The target is [ribosomal protein bS18]-alanine N-acetyltransferase from Ignatzschineria.

Target sequence: MDIQTLLTLEEATLDDLDTILEIEARAYPVPWSREQMIDVFNQKVIRMKLLMNGELIGYAFVSIILDEGHLLHITVDPIHHGKRLGRYLLEHVLQLGDSHQLATIFLEVREGNTPARALYDRIGFNQVGVRKGYYPCKINGREDAIVMAYTVPSDTFNFQL

Starting minibinder sequence: DPEEIVRRVIRLLESRGYKPRSLTMHRRNGRYVLIVRYKDDDDDDDDDDRSSRYSSYIIVDSNGNIYEKRFDDDGIKIYKLN

Structure prediction before any mutation:
Amino acid sequence: MDIQTLLTLEEATLDDLDTILEIEARAYPVPWSREQMIDVFNQKVIRMKLLMNGELIGYAFVSIILDEGHLLHITVDPIHHGKRLGRYLLEHVLQLGDSHQLATIFLEVREGNTPARALYDRIGFNQVGVRKGYYPCKINGREDAIVMAYTVPSDTFNFQL
Amino acid sequence: DPEEIVRRVIRLLESRGYKPRSLTMHRRNGRYVLIVRYKDDDDDDDDDDRSSRYSSYIIVDSNGNIYEKRFDDDGIKIYKLN
Repeated sequence: MDIQTLLTLEEATLDDLDTILEIEARAYPVPWSREQMIDVFNQKVIRMKLLMNGELIGYAFVSIILDEGHLLHITVDPIHHGKRLGRYLLEHVLQLGDSHQLATIFLEVREGNTPARALYDRIGFNQVGVRKGYYPCKINGREDAIVMAYTVPSDTFNFQL
Repeated sequence: DPEEIVRRVIRLLESRGYKPRSLTMHRRNGRYVLIVRYKDDDDDDDDDDRSSRYSSYIIVDSNGNIYEKRFDDDGIKIYKLN
């Protein structure tokens, strides 16, 4: 039995904020601020934390508007990259589609984040837009966001034209 | 009728100069959500220009109104197509 692979998902609370901010600072060149993180806890947002053997190693925030899910942020501590934990967390985000009867889950991702875009594409997200200059850069300038949509499986019809 | 919905959406998109190649349609709560793709999964992805027009997100409501949700420089906009 491999105890080191015990993964659990729980609701993130304000008690987790400092740990989340530490991971955020490691994960992004332009991390969310403390105020941006606190705003998530003051809104009607689904806040998931990923625990590995009891240690918080990742988190995801999803807002629900009507039958649309909006993946606001998804992060795994970089020291745990290469263990497919990002996919694991994302798959649980997608389970919100059934549990909340969503039609679609949207996300934005930096144009230059090739690994994340490849993962989203393999899982079934489709690019539906580009938001120019959506993301700030660490120095000067801004980076485009690729907008992707995942249609939650239900009565699905596929057409090749 | 799903096939009729698809035909109406395709005709509208073609009348606007688009050339749909495939689509996926989901039905939920009397509404249809369509992802309309304009490029094949040919996987020769040397052209990043297709990133802005790879797919359209279409909603068809219970009254037959057809909308496109666009994500562009000015934010999120909804256009009625019919």

Every structure and every effect on binding described here is a computational prediction, not a measurement.

Q: What does the binder mutation Met25Leu do to binding?

A: It is predicted to strengthen binding greatly. In the binder's first strand, both residues pack against target Phe157 and share a backbone hydrogen bond with it. Leucine is similarly hydrophobic but less flexible, and may settle better against the ring. Elsewhere, binder Thr24 and Ile35 gain packing on target Thr151 and Ala149, respectively. This mutant becomes the template, the best design so far, on which further mutations are made.

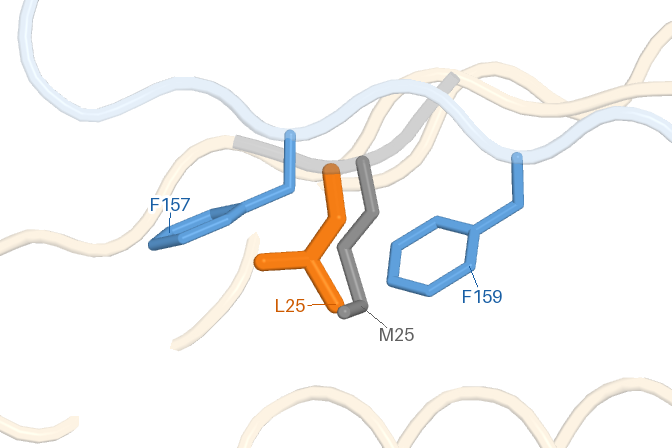
Met25Leu beside target Phe157 and Phe159, with the old side chain in gray, the new one in orange and target residues in blue. Here and below, any dashes link polar atoms that lie close in one sampled model; some don't hold up in repeat predictions, and the text doesn't count them.

Q: Does Val33His make the binder–target association less stable?

A: Yes, the modelled association is far less stable. Val33, in the binder's second strand, only grazes target Ala103 and Thr104. With histidine, no reliable bound structure emerges, perhaps because the larger, polar ring does not fit there. The template keeps valine.

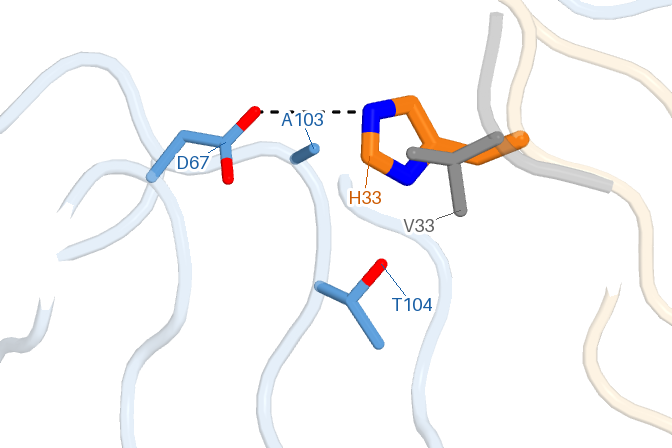
Val33His with target Asp67, Ala103 and Thr104.

Q: Does Tyr57Trp give this binder better affinity than the template has?

A: No, predicted affinity is much poorer. Tyr57, in the binder's third strand, hydrogen-bonds to target Thr104 and rests against Thr104, Phe106 and Val128. The mutant cannot be placed with confidence. Tryptophan is bulkier and lacks the hydroxyl, and either difference could be responsible. Tyrosine stays.

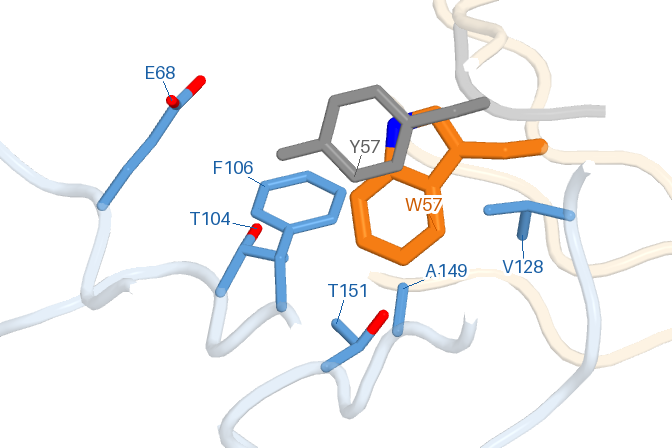
Tyr57Trp among target residues including Thr104, Phe106 and Val128.

Q: Would Leu23Ser hurt how this binder sticks to the target?

A: No, it is expected to have no real effect. Serine keeps this first-strand position's backbone hydrogen bond with target Phe159 but loses leucine's packing on the ring. That packing seems to contribute little in this design. The template is unchanged.

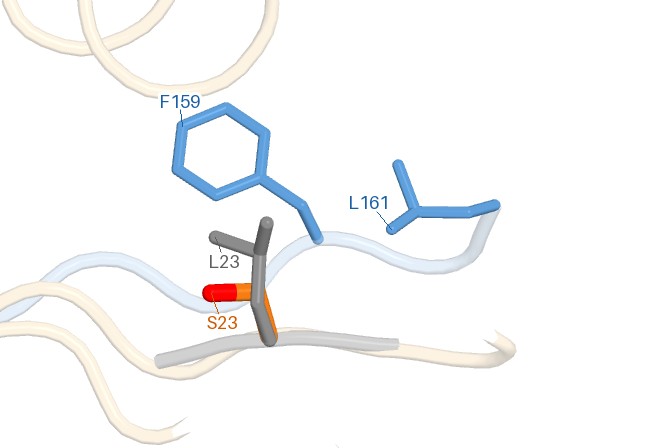
Leu23Ser with target Phe159 and Leu161.

Q: How is the thermodynamic favorability of binding affected by Leu25Ile?

A: It is computed to go down sharply. Isoleucine keeps the contacts with target Phe157 and even reaches Phe159, while binder Ile35 and Arg37 lose their packing on target Ala149 and Asn126, respectively. The mix of gains and losses does not clearly explain the drop, though branching next to the backbone may shift how the strand sits. Leucine stays.

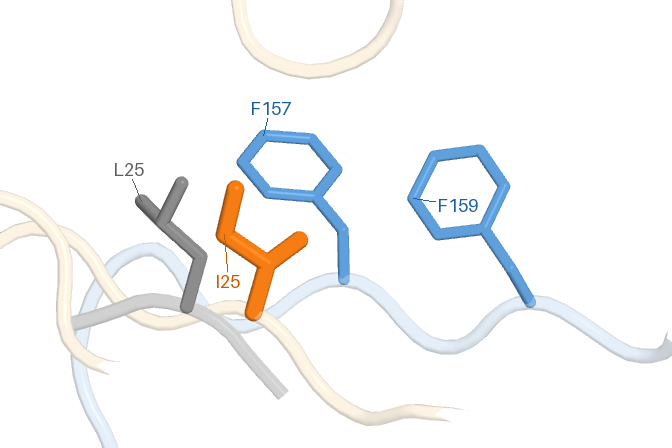
Leu25Ile with target Phe157 and Phe159.

Q: Would the Arg28Lys mutant bind the target better or worse than the template?

A: Worse, according to the prediction. Arg28, in the binder's first strand, lies against target Gln101. Lysine keeps that contact and the positive charge, and also touches target Ala103, so the contacts do not account for the loss. The template retains arginine.

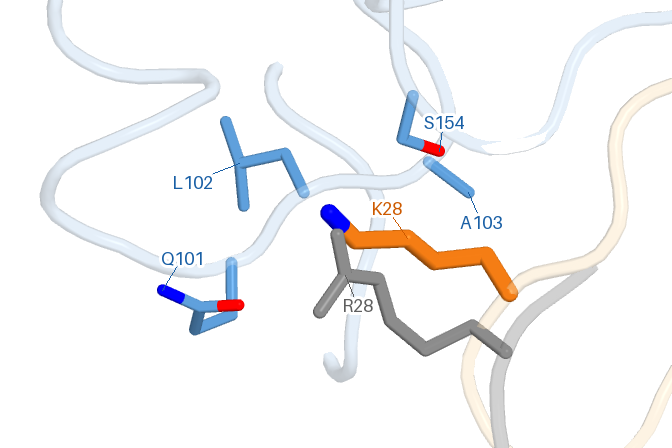
Arg28Lys with target Gln101, Leu102, Ala103 and Ser154.

Q: What does Asp73Thr do to binding?

A: Nothing notable; predicted binding holds steady. Asp73, in a binder loop, leans on target Lys132, whereas threonine hydrogen-bonds to that lysine's backbone. The even trade suggests that a negative charge is not essential here. The mutation is not carried forward.

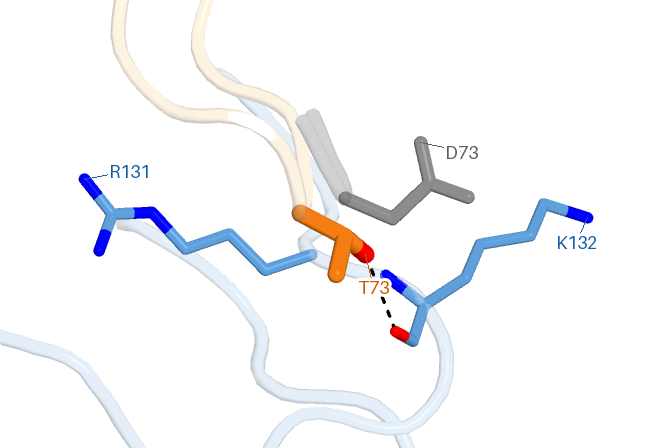
Asp73Thr with target Arg131 and Lys132.

Q: Does Phe71Thr make the association less stable?

A: Yes, it is predicted to become far less stable. Phe71, in the binder's fourth strand, covers a hydrophobic patch formed by target Phe106, Val128 and Val147. The mutant has no dependable bound arrangement, probably because small, polar threonine cannot cover that surface. Phenylalanine stays.

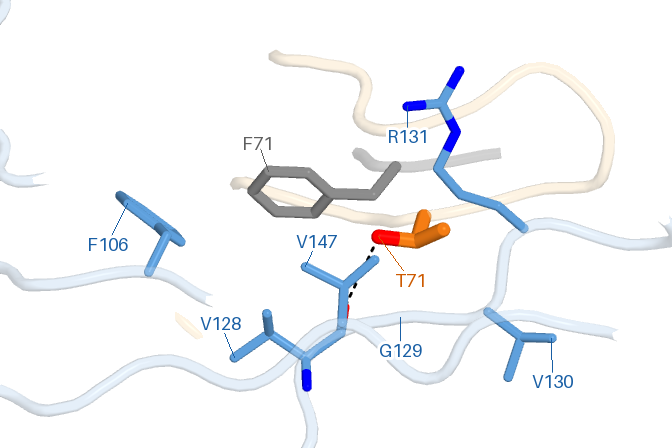
Phe71Thr among target residues including Phe106, Val128 and Val147.

Q: Does Arg37Asn give better affinity than the template has?

A: No, computed affinity is much poorer. Arg37, in the binder's second strand, lies against target Asn126, and with asparagine the binder's placement becomes uncertain. The shorter side chain may fail to reach its partner, although the lost charge could also matter. The template keeps arginine.

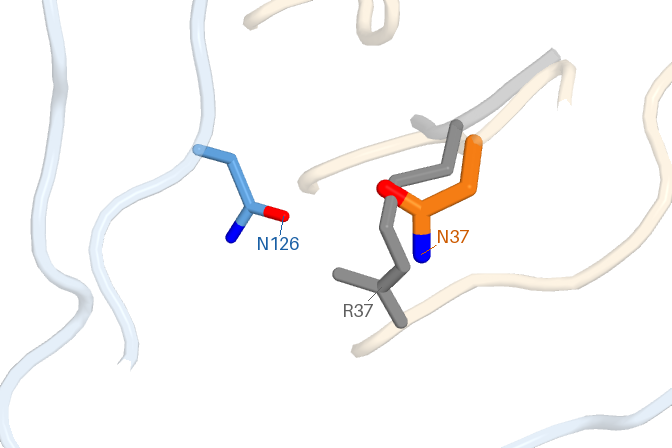
Arg37Asn with target Asn126.

Q: Would Tyr54Ile and Phe71Leu together hurt how this binder sticks to the target?

A: Yes, they are predicted to hurt badly. In the template, loop residue Tyr54 rests on target Gln127, and binder Phe71 sits on the hydrophobic patch. Replacing both rings with smaller aliphatic groups leaves no trustworthy model of the complex. That fits a need for a ring at position 71, but neither mutation can be blamed alone. Neither is kept.

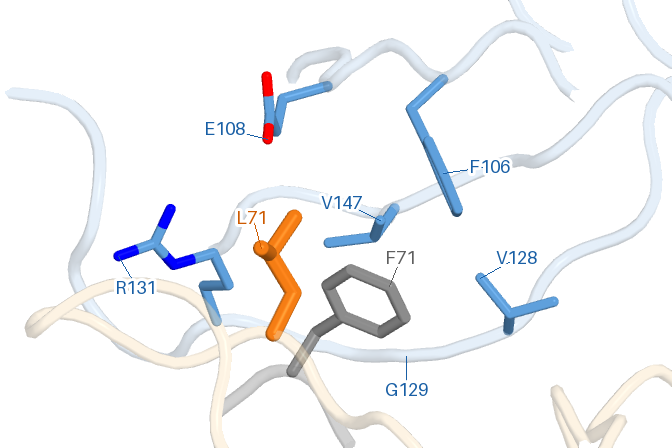
Phe71Leu, overlaid on the template's pose, among target residues including Phe106, Val128 and Val147.

Q: How is the favorability of binding affected by Val6Ser combined with Ile35Thr?

A: It falls steeply in the prediction. Val6, in the binder's first helix, contacts target Phe159, while the binder's second-strand Ile35 contacts target Asn126 and Ala149. How the mutant would sit is unclear. Both mutations put a hydroxyl where a nonpolar side chain was packing, and either or both could cause the loss. The template is unchanged.

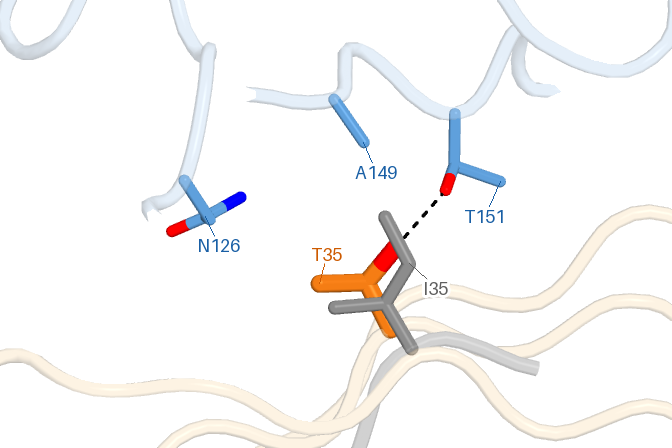
Ile35Thr with target Asn126, Ala149 and Thr151.

Q: Would the Leu23Tyr mutant bind better or worse than the template?

A: It is predicted to bind better. Tyrosine gives up the backbone hydrogen bond with target Phe159 but packs against both Phe159 and Leu161. Nearby, binder Thr24 trades a hydrogen bond to target Asn158 for one to Thr151, and binder Pro2 and Val6 lose their packing on the target. Since serine does about as well as leucine here, the gain may come from the ring's longer reach or from the accompanying rearrangement. This mutant becomes the template.

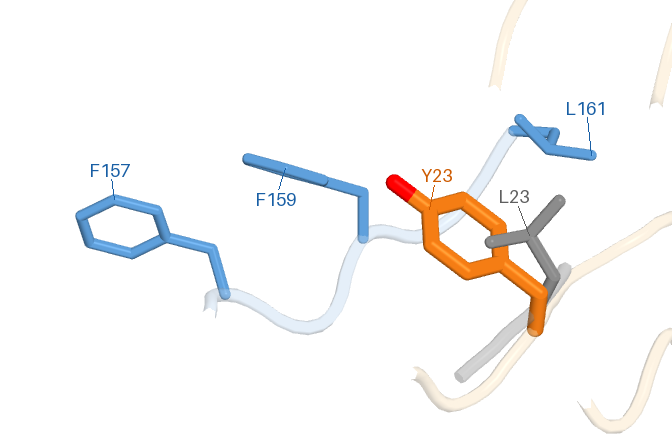
Leu23Tyr with target Phe157, Phe159 and Leu161.

Q: What does Ile10Val do to binding?

A: Modelled binding stays about the same. From the binder's first helix, either side chain reaches target Leu161, so isoleucine's extra carbon appears dispensable. The template keeps isoleucine.

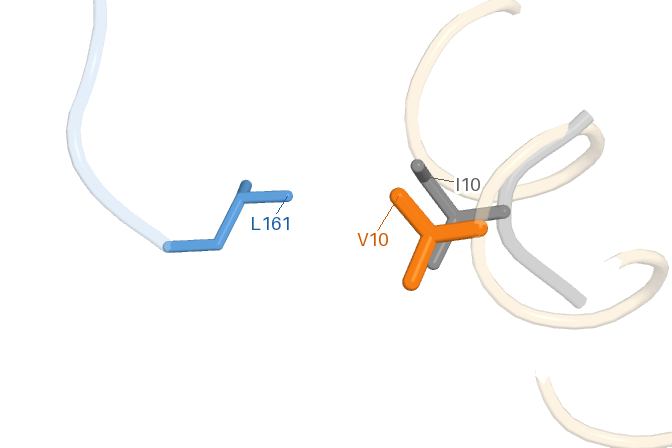
Ile10Val with target Leu161.

Q: Do Asp73Asn and Ile76Glu together make the association less stable?

A: No, the predicted association becomes more stable. Like aspartate in the current template, binder Asn73 touches target Lys132 and hydrogen-bonds to its backbone. In the binder's fifth strand, Ile76 has no lasting target contact, and its replacement lies near target Glu68, a normally unfavorable pairing of like charges.

The benefit may instead come through target Arg131, which gains packing from binder Phe71 and hydrogen bonds from the backbones of binder Asp72 and Gly75. Neither mutation can take the credit alone, and both enter the template.

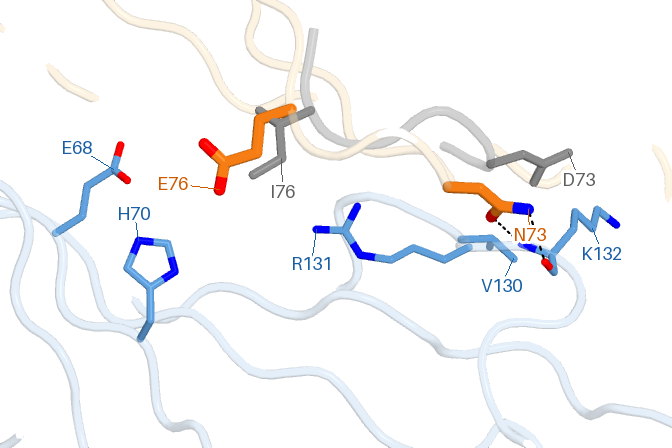
Asp73Asn and Ile76Glu among target residues including Glu68, Arg131 and Lys132.

Q: Do Val33Thr and Lys77Val give better affinity than the template has?

A: No, expected affinity is about equal. Binder Val33 now packs against target Ala103, while threonine only brushes Ala103 and Thr104. Position 77, in the binder's fifth strand, makes no persistent target contact with either side chain. Threonine's valine-like size may explain why it is tolerated in this pair when histidine alone is not. Neither mutation is kept.

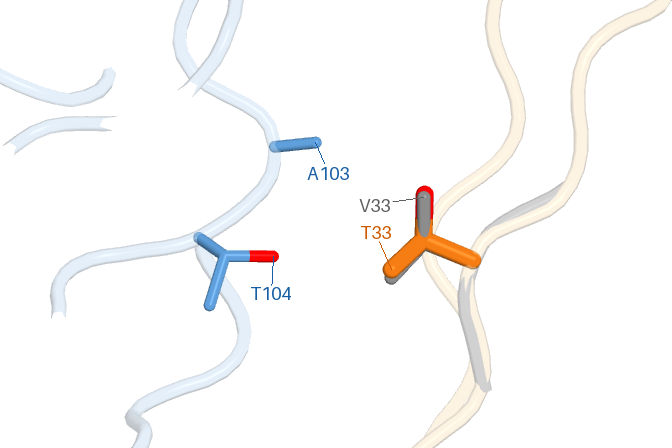
Val33Thr with target Ala103 and Thr104.

The best design overall carries Leu23Tyr, Met25Leu, Asp73Asn and Ile76Glu, and is predicted to bind far better than the starting minibinder.

Final sequence: DPEEIVRRVIRLLESRGYKPRSYTLHRRNGRYVLIVRYKDDDDDDDDDDRSSRYSSYIIVDSNGNIYEKRFDNDGEKIYKLN

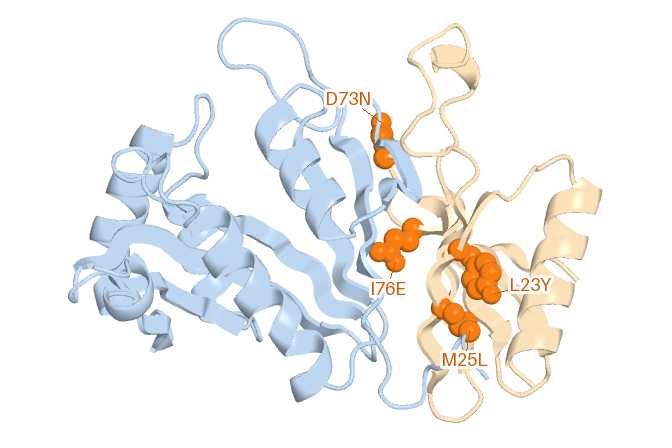
The whole final complex, with the target in pale blue, the binder in pale orange and side chains that differ from the start as orange spheres.

The predictions favor a binder that covers two hydrophobic areas of this target. The tail bearing target Phe157, Phe159 and Leu161 is best met by leucine at binder position 25 and tyrosine at 23. The sheet around target Phe106, Val128 and Val147 favors phenylalanine at binder position 71 and tyrosine at 57, which also hydrogen-bonds to target Thr104.

Around these areas, the predictions favor arginine at binder positions 28 and 37, a compact side chain at 33, and the Asn73 and Glu76 pair, with the binder's loop backbone engaging target Arg131. Binder Val6, Ile35 and Tyr54 are prudent to keep, though the evidence comes only from double mutants.

They argue against isoleucine at binder position 25, lysine at 28, histidine at 33, asparagine at 37, tryptophan at 57 and threonine at 71. Several of these look conservative, so side-chain shape appears to matter here as well as chemical class.